Minibinder variants against bacterial translation initiation factor 1

The target was bacterial translation initiation factor 1: MSKNKSKNREGVVYSTDPDFSYEEDKENEVETSPPAQQKLIISLDKKGRAGKVVTLITGFVGTEEDIEGLCKKLKNKCGTGGSTKDGEILIQGDFREKIMALLAAEGYKVKKSGG

The starting binder had this sequence: SISERAAELFAELGDARWELYEAVGEEMTEEAEELFREAKELQQELFQEGAPPDAEEEVEDLIERIREVLGERFRELIERVRELFRRVIEELRR

Modelled complex:
């Protein structure tokens, strides 16, 4: 006879997450849309401190992994730094023309803001 | 065109410069802004034209001036930028 003092193992999933639902995994992740279904807006942001000019890409719909991957590709092609923030991509410098061409070649619909 | 490894190093260098720029934040002075502009220009020159024989001295001179202006608070971030500049130059010379 084995000892059963430790009692029963858990047999039921405890929902300690107040937002738990049938869509738990989907609530934590936005599916990445195909490029042809995405409308990206390219603009130049000069509102920061003097000397800080960034090319801003907005409108991306997808996972954090995928927006970070796109950001990495753009940084590599431009030879500069960049980051993602709040679902947007920031590329250091004025690379609007190059980034529009790169994104269009990837199949995204691209538009230059203000232009 | 540059190698894939070089392209990744250039991107990392840009990220490190950006991280340092953001860390300075509200403490940014006109002198610091100019040094960041010089760092950006040096990176783009290396990316477009390659590494001249004295590139390492140019990097060390720039980094020394950055240290003098920003001080010890940012020492680790400055060292990261310095190291990435050196790695970029080495990769370009392969």

All structures and outcomes here were computed, and none was confirmed by experiment.

The first variant was D15W+E33W. Binder Asp15 formed a salt bridge with target Lys75 and a hydrogen bond to the Gly82 backbone, while binder Glu33 grazed target Arg49, Ala50 and Gly51. Predicted affinity fell sharply, and no reliable pose emerged. Tryptophan cannot replace the salt bridge, though either bulky ring may have contributed.

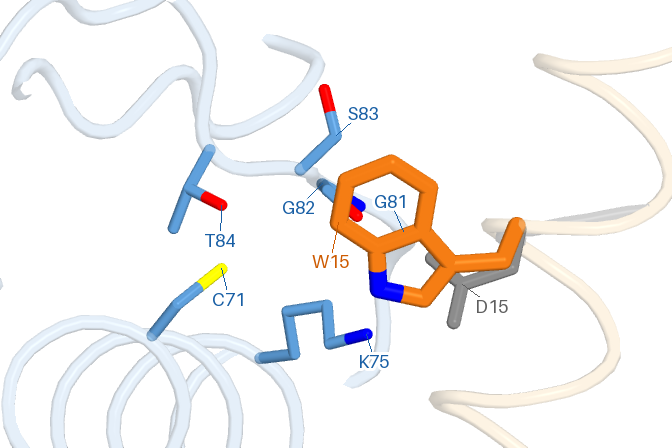
D15W overlaid on the baseline pose near target Lys75 and Gly82, with the old side chain gray, the new one orange and target residues blue. Throughout, dashed lines are the polar contacts of just the one model drawn; a bond that most other predictions lack is treated as absent in the text.

In K40H+F47L, binder Lys40 had no stable partner, and Phe47 rested on target Cys78 and Gly79. The variant ranked far worse, with its placement uncertain. Leucine may cover this stretch of backbone less well than a flat ring.

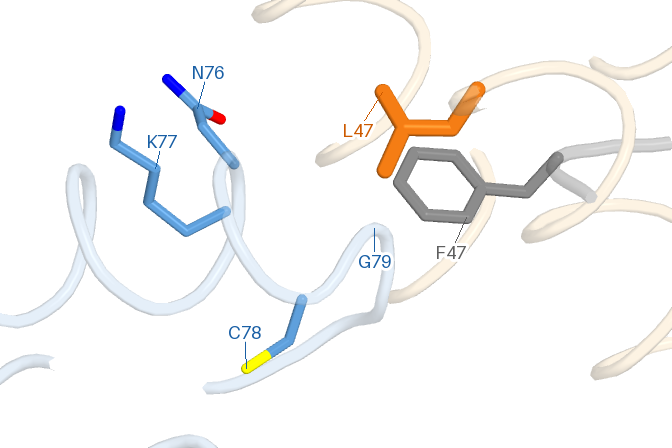
F47L beside target Cys78 and Gly79.

R17I+Y21F+F47A altered binder Arg17, hydrogen-bonded to target Gln92; Tyr21, lying against target Arg49 and Lys52; and Phe47 again. It was predicted to bind much worse and had no dependable pose. Polar groups and packing surface were removed together, so their effects could not be separated.

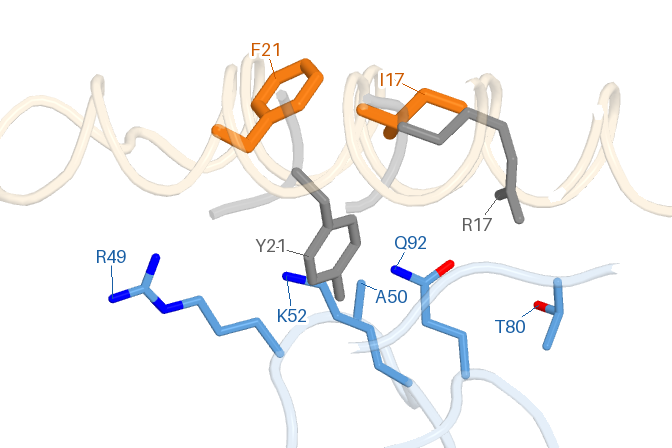
Y21F and R17I near target Arg49, Lys52 and Gln92.

A7T+R37H changed binder Ala7, which sat against target Asn76, and Arg37, which had no lasting contact. The pair was predicted to be very harmful, leaving the complex poorly defined. Branched threonine may crowd Asn76 or suit the binder's helix less well.

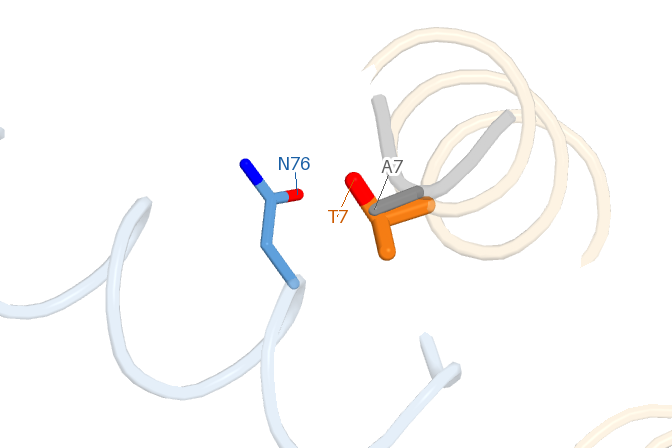
A7T beside target Asn76.

In A11S+M28P+F47A, binder Ala11 had touched target Lys75, the loop residue Met28 had touched Arg49, and Phe47 had covered Cys78 and Gly79. This variant was far inferior by the score and could not be placed reliably. Lost packing or a proline-constrained loop could explain that.

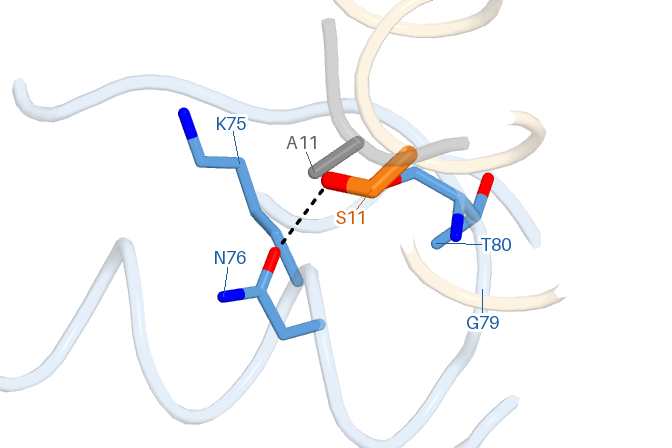
A11S near target Lys75 and Asn76.

E22R+R37L+Q43V replaced binder Glu22, salt-bridged to target Lys52; the unengaged Arg37; and Gln43, hydrogen-bonded to the target's Gly79 backbone. Predicted affinity dropped steeply, and the pose was uncertain. Neither arginine at 22 nor valine at 43 could keep the original polar interaction, a plausible cost.

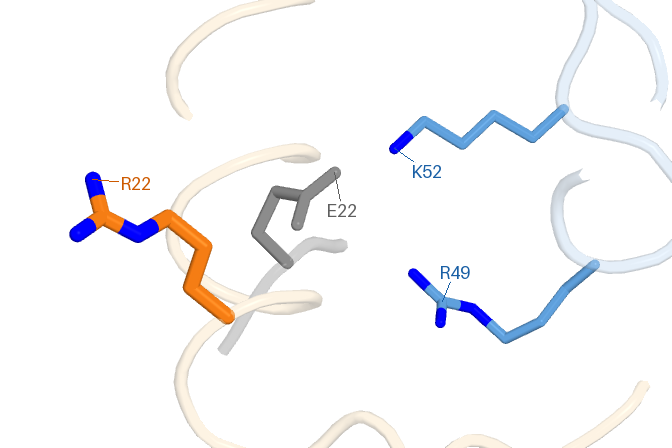
E22R overlaid on the baseline pose near target Arg49 and Lys52.

F10W+D15V changed binder Phe10, which lay on target Gly79, and Asp15, the partner of Lys75 and Gly82. It ranked much worse, without a trustworthy pose. Valine lacks the carboxylate those partners probably need, and tryptophan may have been too large.

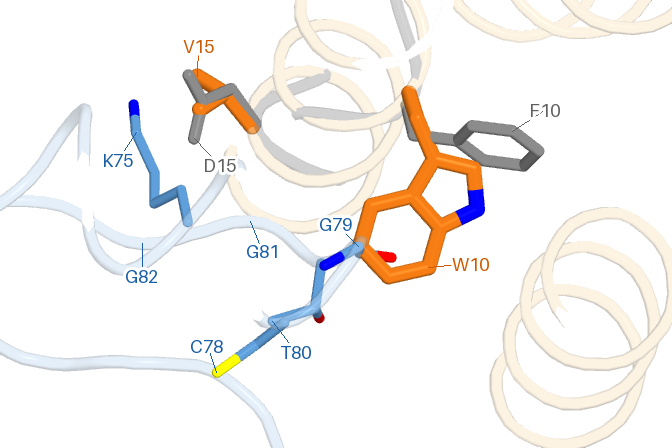
D15V and F10W overlaid on the baseline pose near target Lys75, Gly79 and Gly82.

F10Y+W18V paired another change at binder Phe10 with one at Trp18, which spanned target Lys52, Val54, Gly82 and Gln92. Binding was predicted to be far worse, and no clear arrangement was found. Valine likely left much of that surface uncovered, although the tyrosine hydroxyl could also have mattered.

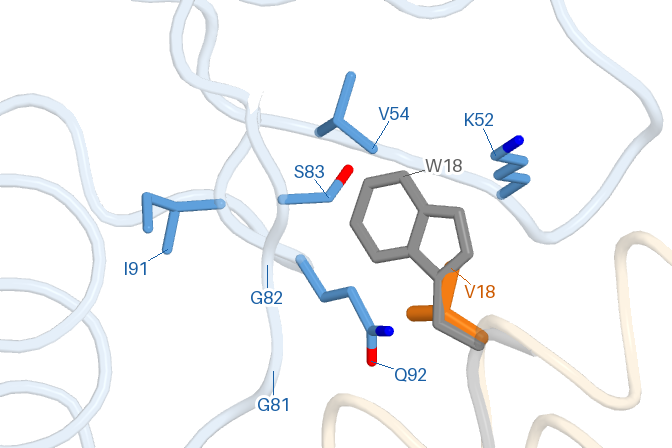
W18V overlaid on the baseline pose near target Lys52, Val54, Gly82 and Gln92.

A11S+E33F altered binder Ala11, against target Lys75, and Glu33, at the fringe of Arg49 to Gly51. The variant ranked worse, and its placement was doubtful. Serine may suit the lysine's hydrocarbon stem less than alanine, and phenylalanine removed a negative charge near a basic loop.

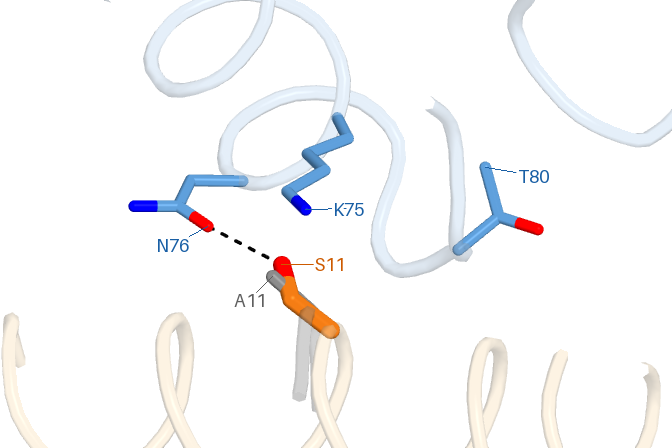
A11S beside target Lys75, Asn76 and Thr80.

In E8D+R37D+E64R, binder Glu8 had only brushed target Lys72 and Asn76, while Arg37 and Glu64 had no persistent contacts. Predicted affinity rose, and this became the baseline. Asp8 formed a salt bridge with Lys72 and a hydrogen bond to Asn76, and Asp37 paired with target Lys52. Arg64 made no steady contact, and binder Tyr21 lost its packing against Arg49. Well-placed carboxylates probably suited these lysines, but no change was tested alone.

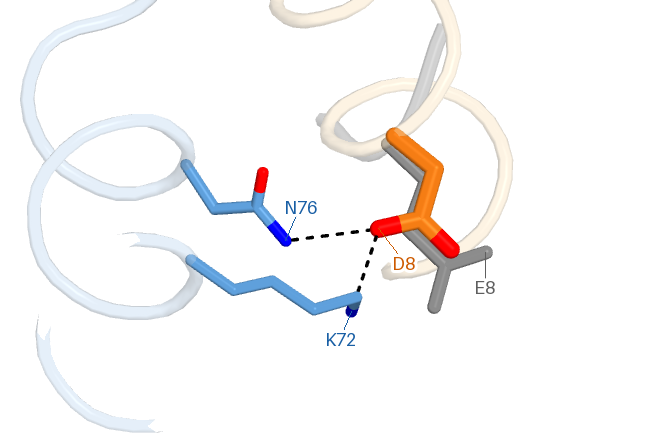
E8D with target Lys72 and Asn76.

F10L+F47L replaced the binder rings lying over target Gly79 and, for Phe47, Cys78. It was predicted to be very harmful, yielding no credible pose. Glycine leaves the backbone exposed, and flat rings may fit there better than branched leucines.

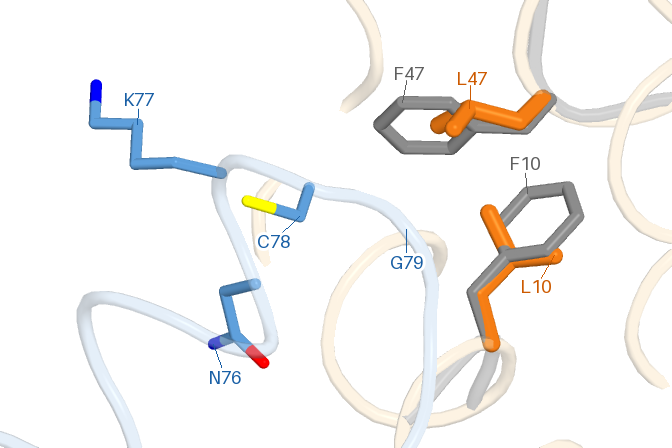
F47L and F10L overlaid on the baseline pose near target Cys78 and Gly79.

F10M+Q44I changed binder Phe10, on target Gly79, and Gln44, hydrogen-bonded to the backbone of Cys78 and Gly79. The variant ranked far below the baseline, with an unresolved binding mode. Isoleucine's side chain cannot form hydrogen bonds, and flexible methionine may be a poor substitute for the ring.

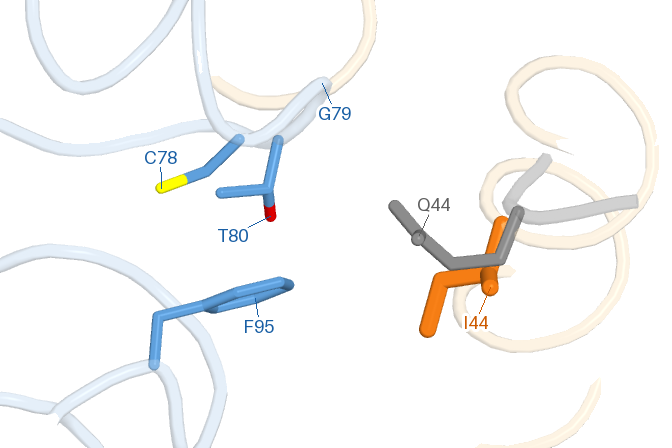
Q44I near target Cys78, Gly79 and Phe95.

A7L+A11D enlarged the binder alanines resting on target Asn76 and Lys75. Predicted binding was much worse, and the pose was unreliable. Although aspartate could in principle pair with lysine, the helices may lie too close here for larger side chains.

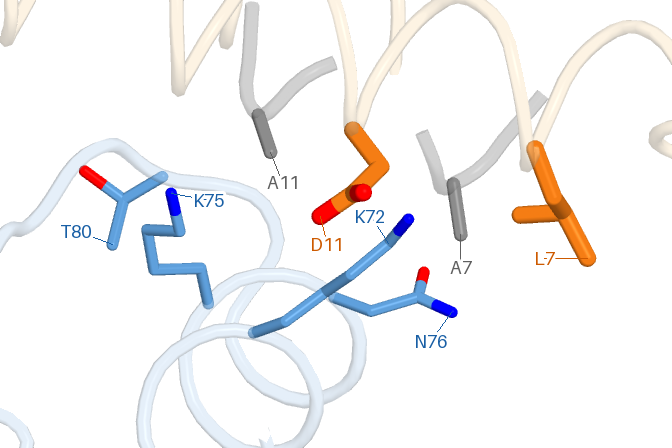
A11D and A7L near target Lys75 and Asn76.

In D15H+M28R, binder Asp15 still engaged target Lys75 and Gly82, whereas Met28 now only skimmed Arg49. The result was far inferior by the score, with no settled pose. Like tryptophan and valine, histidine removed the negative charge at 15, and Arg28 may also have repelled target Arg49.

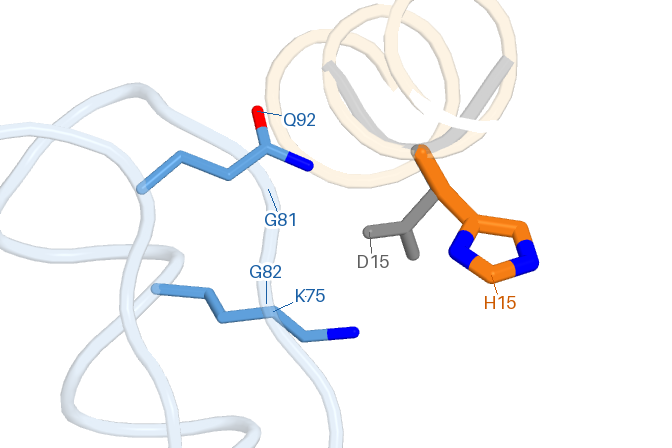
D15H overlaid on the baseline pose near target Lys75 and Gly82.

E22R+R87E changed binder Glu22, which by now had lost its salt bridge to target Lys52, and Arg87, which also lacked a stable partner. The pair was predicted to be helpful and was carried forward. Neither new residue held a contact, but binder Glu33 gained a salt bridge with Lys52, so any benefit seemed indirect. E22R had earlier appeared in a much worse variant; the different companion changes, or Glu22 having lost its role, could account for the contrast.

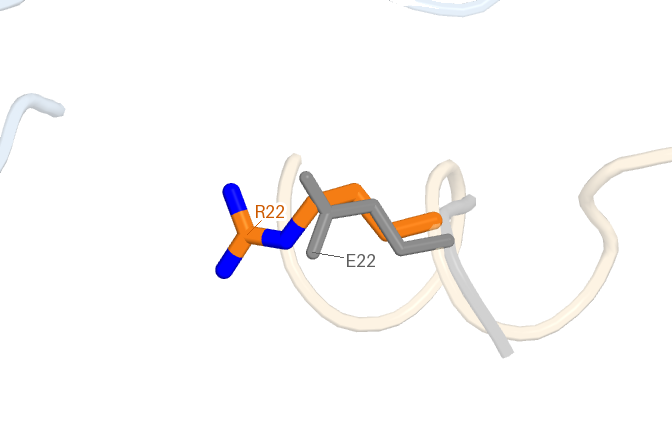
E22R, with no target residue close enough to be drawn.

Q44F+F47H altered binder Gln44, bonded to the backbone of target Cys78 and Gly79, and Phe47, which now lay across Lys77 as well as those residues. Predicted affinity fell heavily, and the binder could not be positioned with confidence. The loss of the amide and the smaller, more polar ring at 47 were both plausible causes.

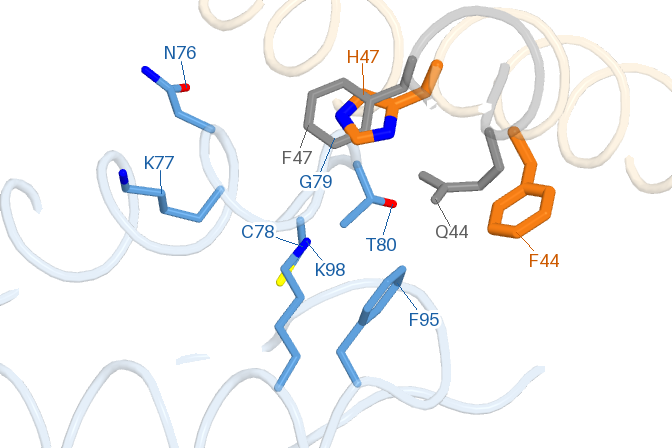
F47H and Q44F near target Lys77, Cys78, Gly79 and Phe95.

A7S+D8V+E33F changed binder Ala7, against target Asn76; Asp8, bonded to Lys72 and Asn76; and Glu33, paired with Lys52. It ranked far worse and gave no convincing pose. Stripping acidic partners from the target's lysines was a likely reason, though serine's share was unknown.

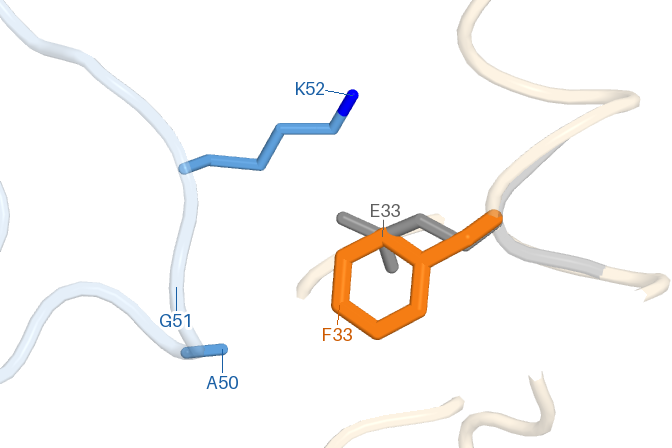
E33F overlaid on the baseline pose near target Ala50, Gly51 and Lys52.

In E34R+K40E, neither binder Glu34 nor Lys40 had held a steady target contact. The variant was predicted to bind better and became the baseline. Glu40 formed a salt bridge with target Lys52, while binder Glu33 gave up its own and settled against Ala50. Arg34 found no regular partner. The charge reversal near Lys52 was the likelier contributor, although it was not isolated.

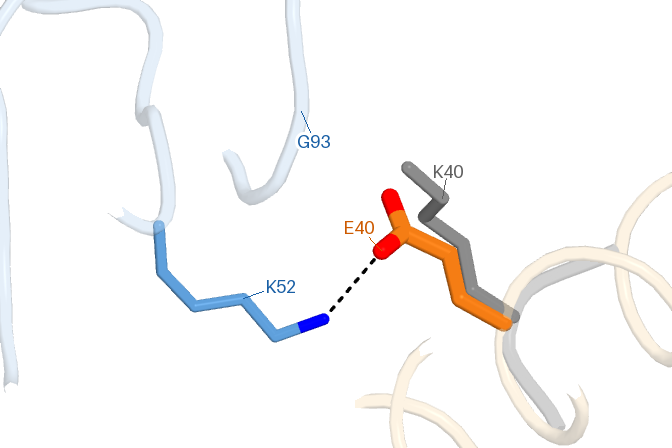
K40E near target Lys52 and Gly93.

This last baseline was the best design overall, combining E8D+E22R+E34R+R37D+K40E+E64R+R87E. It ranked far better than the start and had a confidently predicted interface.

Its sequence was: SISERAADLFAELGDARWELYRAVGEEMTEEAERLFDEAEELQQELFQEGAPPDAEEEVEDLIRRIREVLGERFRELIERVRELFREVIEELRR

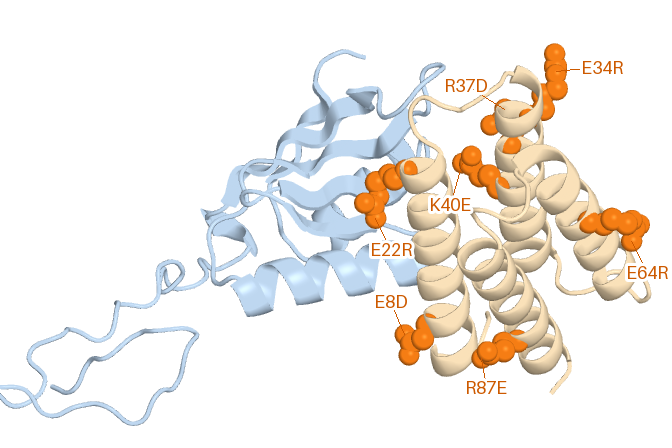
The final complex, with the target pale blue, the binder pale orange and side chains that differ from the start as orange spheres.

The predictions favored acidic binder side chains facing the target's lysines: Asp8 at Lys72 and Asn76, Asp15 at Lys75 and the Gly82 backbone, and Asp37 and Glu40 at Lys52. Around target Cys78 and Gly79, they favored keeping the flat rings of binder Phe10 and Phe47 and the backbone-bonding amides of Gln43 and Gln44. Small Ala7 and Ala11 suited the close approach to target Asn76 and Lys75.

The rest of the final modelled interface used binder Trp18 against target Lys47 and Gln92, and the binder's Gly14 backbone in a hydrogen bond to Gln92. Binder Tyr21 lay against Lys52 and bonded to the Arg49 backbone, while Glu33 rested on Ala50.

The predictions argued against removing the lysine-facing carboxylates, replacing the aromatic residues or alanines, or exchanging the glutamines for hydrophobic side chains. Because changes always came in groups, these preferences remain inferences. The predicted gains came from changing residues with little or no target contact while preserving the central interface, and each was accompanied by a new salt bridge to a target lysine.